Engineer: The target is reactive intermediate/imine deaminase: MKKAVIRTEKGFLSPSPLSQAVRAGGLIFISGQVPVDSKTRQVVSEEFAVQTRFVLESLKGIMDAAGGSLSQIVKTTVFLTDMSRFEEMNQIYREYFPEEPPARTCIGVKELPRKSQVEMEAIALE

The starting binder is: SESEASLRQYKLLMRIVAEEAVKTAKSEKDLEEALRLIRRIFSRFRDENPDASKEFQKRASEYEKKATEKIKKKWKN

Folding the sequences together gives this model.
């Protein structure tokens, strides 16, 4: 089974050597979405809640372009630069995964691209 | 194109800021701060797109206007 690349303006368009998302083996692998403008390469806002929603909306946009929905996501990984924001992230996150949420890892990291405060990657069913 | 992607992201950003403000504001001061944020985002977007067509600029201004009106409507109701 061969991989297929997914690319949409509904997600972050990275200049780095990566695919925005890849279909393979009945799954979709979504590269880490950051709250960064695809043209200017700067964070869209300094506000954590805005960044968090932007990232989740980017995941949604990629799933839409793949012909699916957020309900097909089975795993997320959430990266935060400040773990004291964990519950604030949860409050927003549950709006996007209200029922049968995906398996999740959430970790604190030293730094994210462009001084982002949050990043999320995902794995979904086709 | 990068320009269309940026305008789509800007539209989304304006929607997010307005909806977050409506959802979480506890006072008129919170809404005023959200309006200042909306205006700052709009100003930055214009500065970052100096060569944008008049139609592109009009679309951007419309998104700012819609976000502003959503915030103002919150306190009216």
């Amino acid at each position: 089974m061969k991989k297929a690349v997914i690319r949409t303006e509904k997600g972050f368009l990275s200049p780095s050597p990566l695919s925005q998302a890849v279909r393979a083996g009945g799954l979709i692998f979504i590269s880490g979405q950051v709250p960064v403008d695809s043209k200017t390469r700067q964070v869209v806002s300094e506000e954590f809640a805005v960044q968090t929603r932007f990232v989740l909306e980017s995941l949604k946009g990629i799933m839409d372009a793949a012909g699916g929905s957020l309900s097909q996501i089975v795993k997320t990984t959430v990266f935060l630069t400040d773990m004291s924001r964990f519950e604030e992230m949860n409050q927003i996150y549950r709006e996007y995964f209200p029922e049968e949420p995906p398996a999740r890892t959430c970790i604190g990291v030293k730094e994210l691209p462009r001084k982002s405060q949050v990043e999320m990657e995902a794995i979904a069913l086709e | 194109s990068e320009s269309e992607a940026s305008l789509r992201q800007y539209k989304l950003l304006m929607r997010i800021v307005a909806e977050e403000a409506v959802k979480t504001a506890k006072s008129e001061k919170d809404l005023e701060e959200a309006l200042r944020l909306i205006r700052r985002i709009f100003s930055r977007f214009r500065d970052e797109n100096p060569d944008a067509s008049k139609e592109f600029q009009k679309r951007a201004s419309e998104y700012e206007k819609k976000a502003t009106e959503k915030i103002k409507k919150k306190w009216k109701n």

Analyst: Every structure and outcome here is a computed prediction, and none reflects a measured affinity.

Engineer: The first trial is L13→S, at a leucine in the binder's first helix that rests against target V44. What happens?

Analyst: It ranks lower, so the starting design remains the reference, the best design so far. The variant cannot be placed on the target with confidence. Serine is small and polar, and probably leaves a nonpolar patch uncovered.

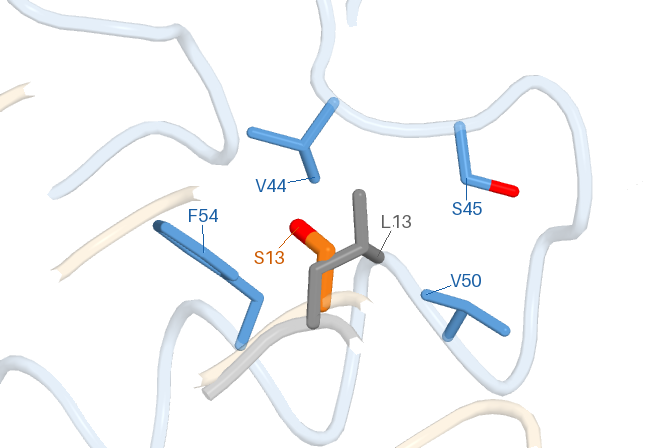
Binder change L13→S, with the old side chain in gray, the new one in orange, and target V44, S45, V50 and F54 in blue. These views use one predicted model apiece and draw its polar contacts as dashes; only those that persist from model to model count as bonds in the text.

Engineer: What about I16→Y? That binder isoleucine sits against V50, R53 and F54 on a target helix.

Analyst: The change is predicted to be very harmful. No reliable pose emerges, but a plausible explanation is that tyrosine's long, rigid ring cannot fit where isoleucine does.

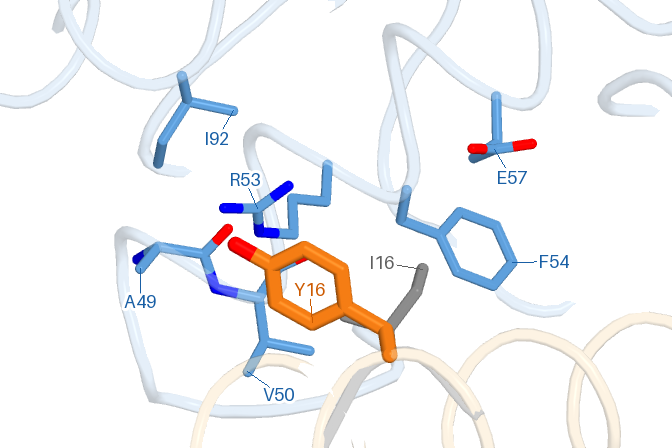
Binder change I16→Y, laid onto the reference pose, with target A49, V50, R53, F54, E57 and I92.

Engineer: Next is R15→W/K23→R. Binder R15 forms a salt bridge with target E57, while K23 forms one with target E95 and lies near the positive target R53.

Analyst: The modelled interaction gets weaker. The tryptophan lies against E57 and the new arginine stays near R53, but both salt bridges vanish. Their loss may outweigh a new hydrogen bond from binder R44 to the backbone of target V43, though neither change is isolated.

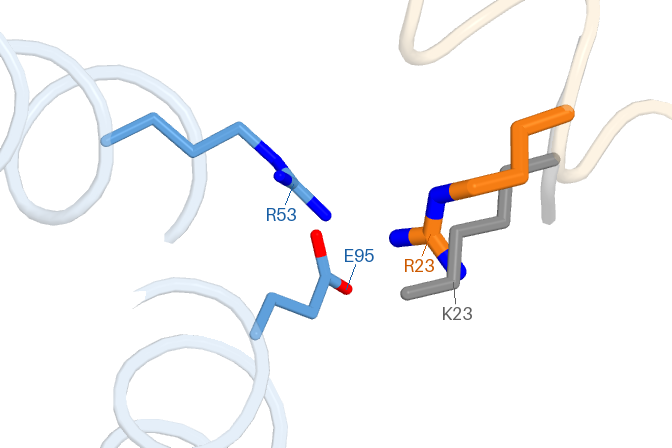
Binder change K23→R beside target R53 and E95.

Engineer: And L13→H/R44→G? Binder L13 touches target V44, and R44, on the binder's second helix, hydrogen-bonds to that valine's backbone.

Analyst: This ranks far below the reference, with no dependable placement. The pair probably undermines both holds on V44, since histidine is more polar than leucine and glycine has no side chain. Glycine can also loosen a helix.

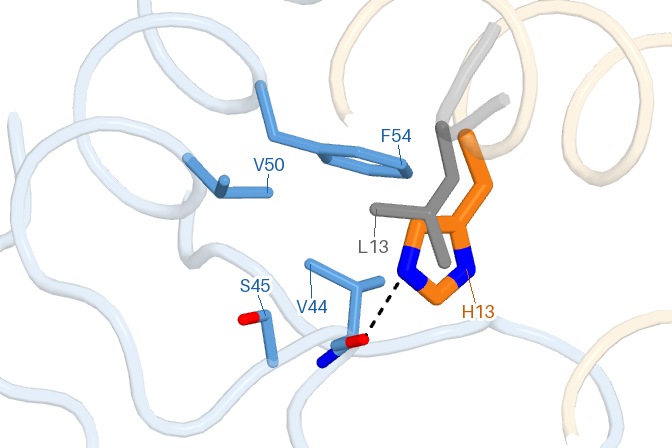
Binder change L13→H with target V44, S45, V50 and F54.

Engineer: E2→R reverses a charge near the binder's N-terminus, where the glutamate pairs with target R41. Does that matter?

Analyst: It is predicted to be harmless, ranking about level, and is not kept. The arginine hydrogen-bonds to the backbone of target L13 and touches that residue and target K39, although it approaches the positive target R7. These contacts may make up for the lost salt bridge.

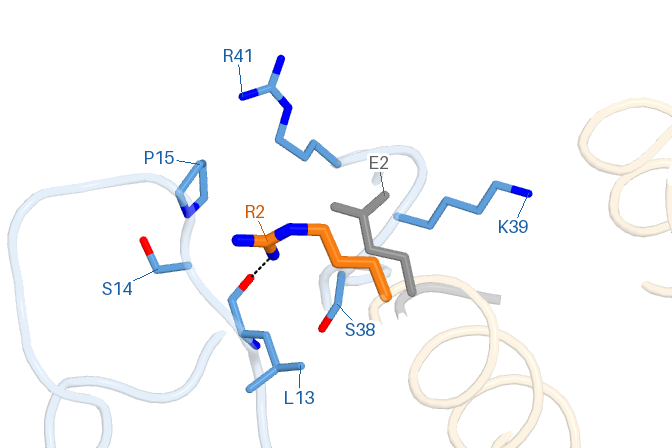
Binder change E2→R with target L13, S14, P15, S38, K39 and R41.

Engineer: How does E2→K/E20→D fare? Binder E2 pairs with target R41, and binder E20 touches target A49 and forms a salt bridge with target R53.

Analyst: It ranks lower, and its pose is uncertain. Since position 2 tolerates arginine, suspicion falls on the aspartate, which may be too short to serve both A49 and R53. The trial does not separate the two changes, though.

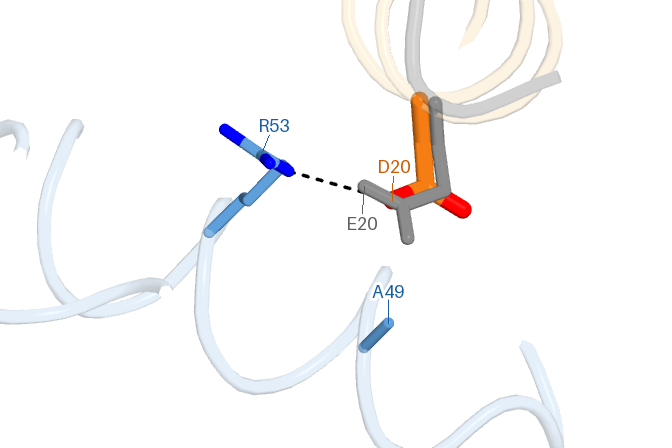
Binder change E20→D beside target A49 and R53.

Engineer: Then E20→H/E33→R. Binder E20 meets target A49 and R53, while E33, on the binder's second helix, has no consistent target contact.

Analyst: The pair ranks higher and becomes the reference. Histidine lies against A49 and R53 and hydrogen-bonds to the latter, while binder R33 finds no steady partner. Elsewhere, binder S6 and Q9 lose contacts with target D37, Q9 loses its bond to the target V36 backbone, and binder E48 nears the like-charged D37. A compact polar ring may suit position 20, but the charge reversal at 33 could also contribute.

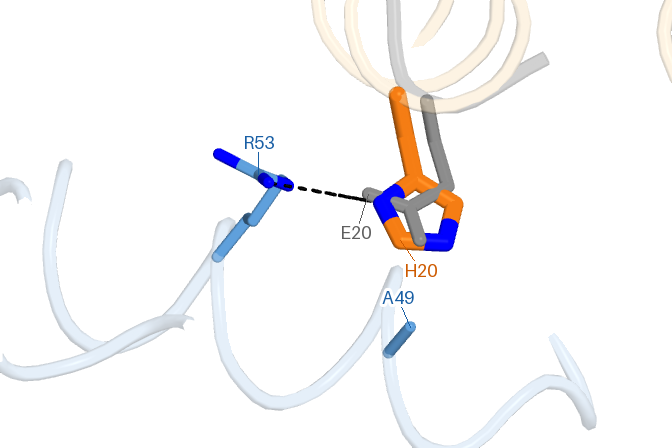
Binder change E20→H beside target A49 and R53.

Engineer: What does H20→W do to that histidine's spot against target A49 and R53?

Analyst: The modelled interaction gets much weaker. Tryptophan touches target E47, A49 and V50, giving up both the packing and the hydrogen bond with R53. The larger ring seems unable to sit where histidine does.

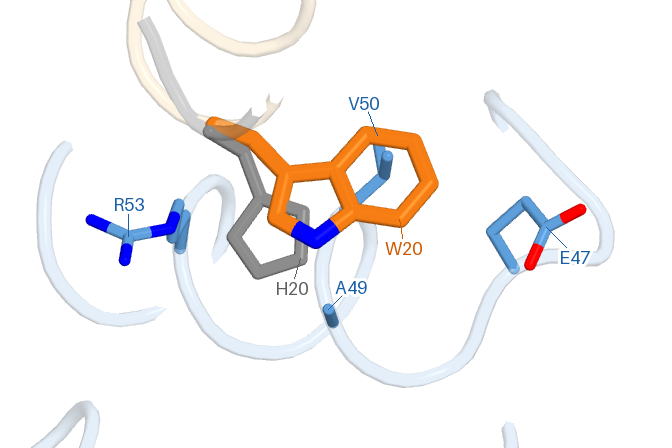
Binder change H20→W with target E47, A49, V50 and R53.

Engineer: Consider S6→Q/H20→E. Binder S6 only grazes target K39, and H20 has its contacts with target A49 and R53.

Analyst: That is predicted to be harmful. Glutamine rests against K39, and glutamate touches A49 and restores the salt bridge to R53. The result hints that histidine's packing on R53 is worth more than a charge pair, though the glutamine could share the blame.

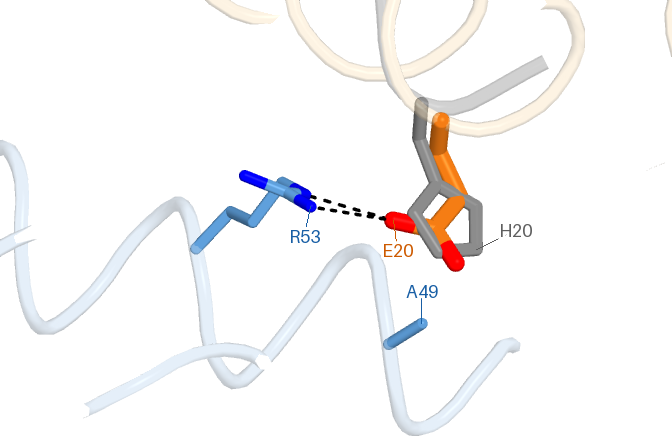
Binder change H20→E beside target A49 and R53.

Engineer: L37→E is on the binder's second helix, where the leucine makes only glancing contact with target S45, E47 and V50. How does it rank?

Analyst: Higher, and it joins the reference. The glutamate hydrogen-bonds to S45 and lies against E47 despite their shared charge. Binder L13 also gains contact with target F54, while binder N49 loses its hydrogen bond to target K39. This polar target loop apparently prefers a hydrogen-bond partner to a loosely placed leucine.

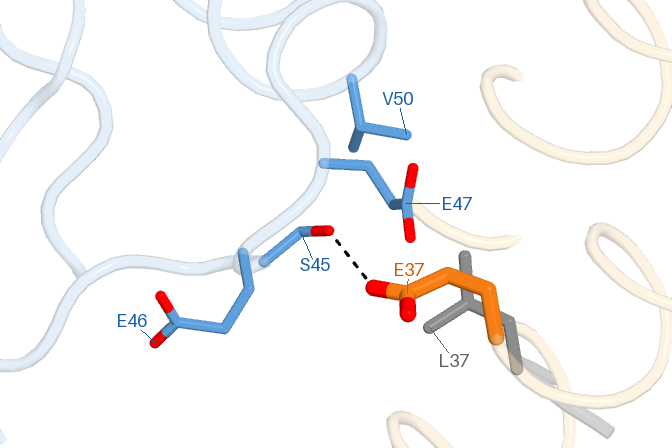
Binder change L37→E with target S45, E46, E47 and V50.

Engineer: I16→L exchanges isomers at the binder position touching target V50, R53 and F54. What follows?

Analyst: The modelled interaction weakens. Leucine keeps R53 and F54 but trades V50 for target E57. Together with the tyrosine result, this suggests that the site is sensitive to shape as well as hydrophobicity.

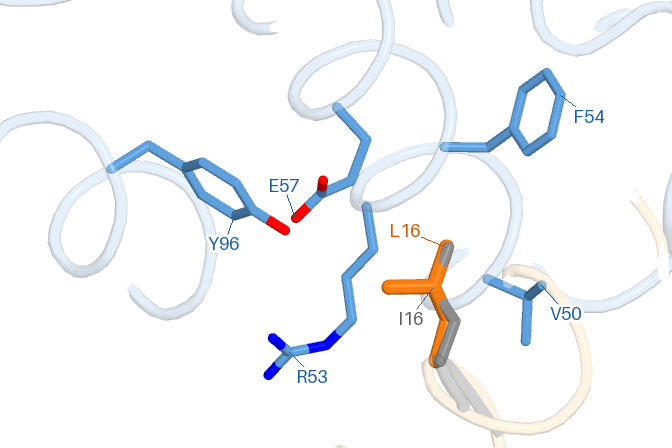
Binder change I16→L with target V50, R53, F54, E57 and Y96.

Engineer: Now R8→Y/E48→L. In the reference, binder R8 forms a salt bridge with target E9, and binder E48 touches target T40 near the like-charged target D37.

Analyst: The variant ranks lower. Tyrosine moves to target K10, while leucine keeps T40 and makes a backbone hydrogen bond with target K39. The binder's N-terminal end gains contacts, but binder H20 stops packing against target R53, and binder R33 loses a salt bridge it has by now formed with target E47. The lost salt bridges are a plausible cost.

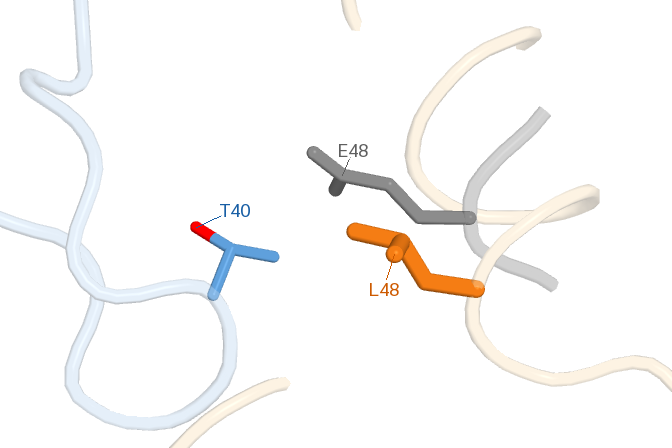
Binder change E48→L beside target T40.

Engineer: What about T24→H/E48→L? Binder T24 has no lasting target contact, and E48 again starts beside target T40 and D37.

Analyst: The ranking is essentially unchanged, so the reference stands. Histidine hydrogen-bonds to target R53, Q91 and E95, leucine keeps T40, and binder K23 is no longer close to R53. The contacts do not explain why the extra bonds bring no gain; the two changes might offset each other.

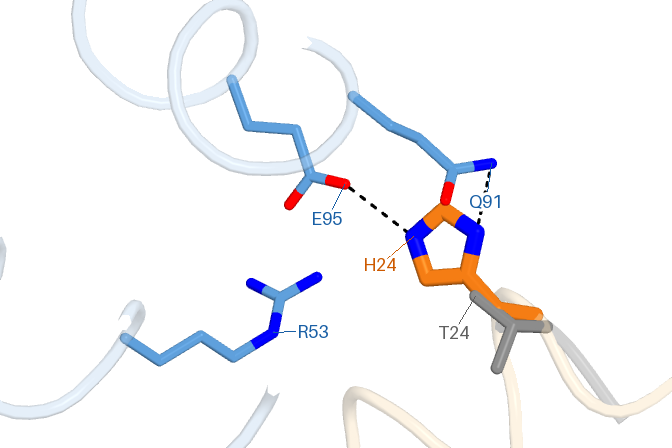
Binder change T24→H with target R53, Q91 and E95.

Engineer: R44→K keeps the charge of the binder arginine that hydrogen-bonds to the target V44 backbone. What is the prediction?

Analyst: It comes out harmless, with no advantage, and is not carried forward. Lysine merely brushes target Q42 and V43, but binder R40 takes over the bond to V44. That substitute may be why so little changes.

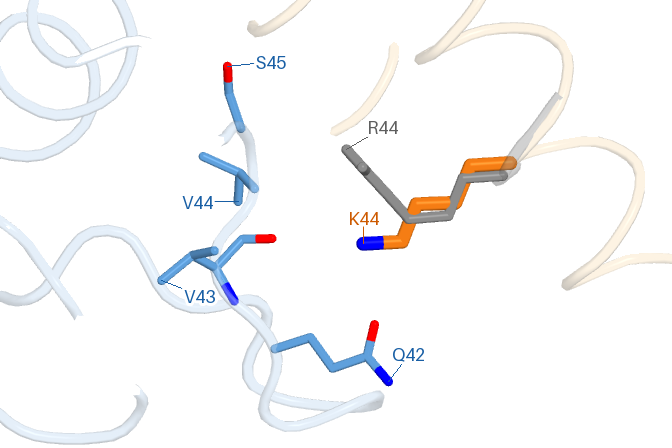
Binder change R44→K with target Q42, V43, V44 and S45.

Engineer: And L13→F, where the binder leucine now touches both target V44 and F54?

Analyst: It ranks far lower, and no trustworthy pose is found. Phenylalanine is nonpolar too, so its bulk or flat shape is the likely problem. With serine also ranking lower, the site appears to want a medium-sized aliphatic side chain.

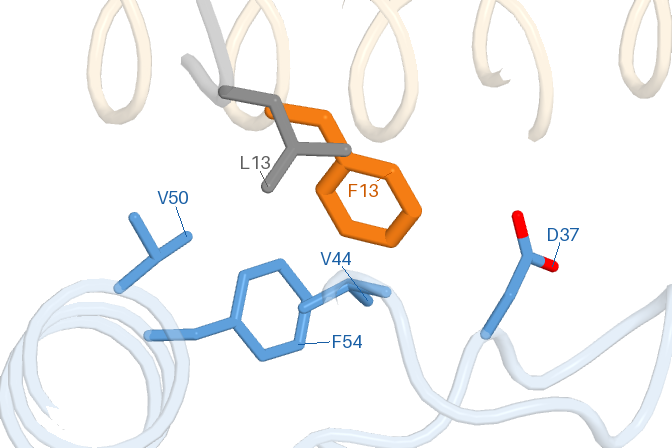
Binder change L13→F with target D37, V44, V50 and F54.

Engineer: Next comes E37→S. The binder glutamate hydrogen-bonds to target S45 and lies against target E47.

Analyst: The modelled interaction becomes much weaker. Serine loses the bond to S45 and scarcely reaches E47. It removes a like-charge pairing, but is probably too short to bridge to this loop.

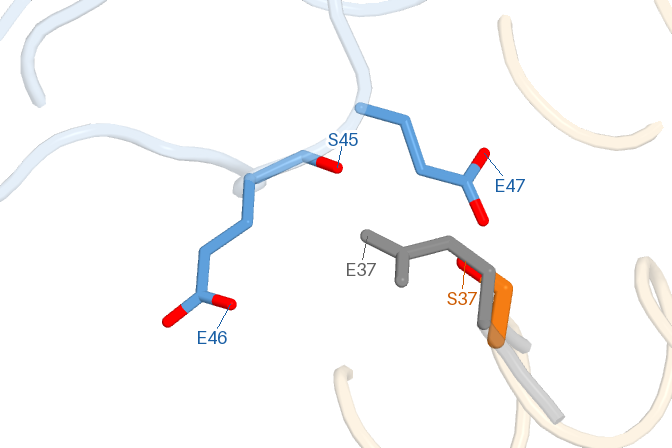
Binder change E37→S with target S45, E46 and E47.

Engineer: How about R33→K/E37→K? Binder R33 touches target E47 and forms a salt bridge with it, while binder E37 contacts both E47 and target S45.

Analyst: Together they are predicted to be very harmful. Binder K37 forms a salt bridge with E47, but the S45 bond is gone and K33 has no steady contact. Binder L13 also loses target F54, and binder H20 loses target A49 and its hydrogen bond to target R53. Despite some new bonds at the binder's N-terminus, the central packing seems to be disturbed, and matching E47's charge does not make up for it.

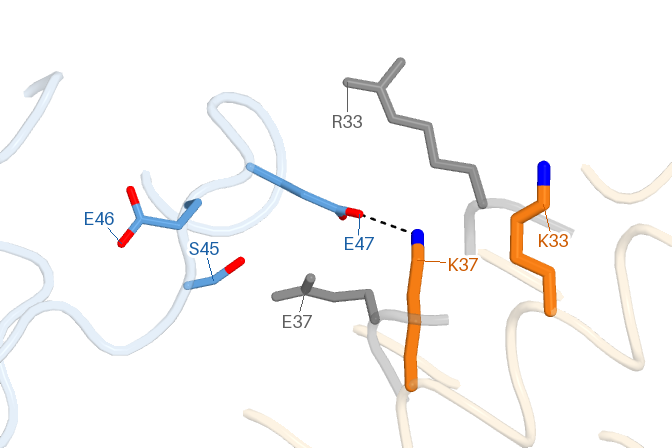
Binder changes R33→K/E37→K with target S45, E46 and E47.

Engineer: Then V17→I/T24→H. Binder V17 rests against target V50, and T24 has no regular partner.

Analyst: The modelled interaction gets stronger, and both changes enter the reference. Isoleucine stays on V50, while histidine hydrogen-bonds to target R53 and E95 and touches target Q91. Binder I16 gains target E57, and binder K23 is no longer near R53. Fuller packing, the new bonds or both may be responsible. Neither change appears alone, and T24→H brings no gain when paired with E48→L.

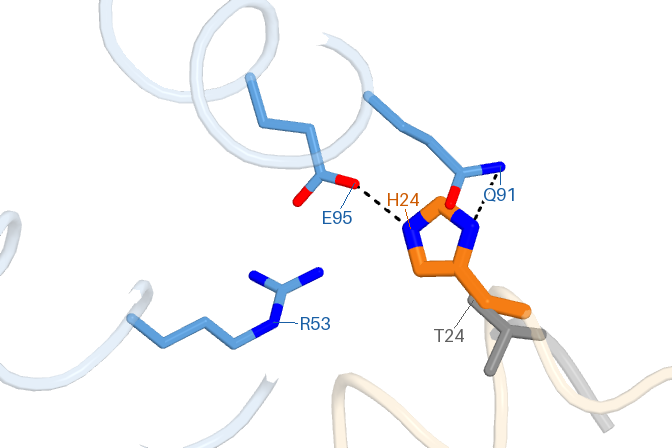
Binder change T24→H with target R53, Q91 and E95.

Engineer: Which design is best overall?

Analyst: The one carrying V17→I/E20→H/T24→H/E33→R/L37→E, which ranks far above the start and has a confidently predicted interface. Its sequence is: SESEASLRQYKLLMRIIAEHAVKHAKSEKDLERALREIRRIFSRFRDENPDASKEFQKRASEYEKKATEKIKKKWKN

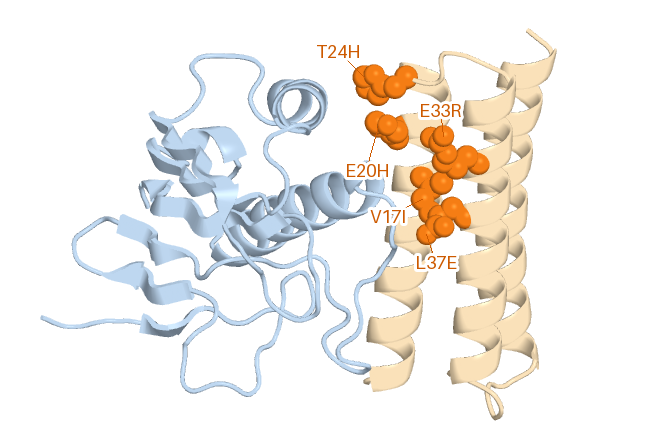
The whole final complex, with the target in pale blue, the binder in pale orange, and side chains that differ from the start as orange spheres.

Engineer: So what does this target want from a binder?

Analyst: The predictions favor a closely fitted aliphatic face on the binder's first helix, with L12, L13, I16 and I17 covering target V44, V50, F54 and their neighbors. Leucine is preferred at 13 and isoleucine at 16. Aromatic rings at either position are predicted to be very harmful, and serine at 13 or even leucine at 16 ranks lower.

Around that core, they favor polar side chains with the reach to meet their partners. These are histidine at binder position 20 against target A49 and R53, and glutamate at 37 bonding to target S45. The best design also has H24 by target R53, Q91 and E95, and R33 by target E47, though their separate contributions are unknown. It keeps salt bridges from binder R8, R15 and K23 to target E9, E57 and E95, and the paired changes that break them rank lower.

Binder position 2 tolerates arginine, and 44 tolerates lysine, perhaps because a neighbor can bond to the target V44 backbone instead. The predictions argue against tryptophan at 20, a short side chain at 37, and choosing residues by charge alone, since a new salt bridge can come at the expense of packing and hydrogen bonds.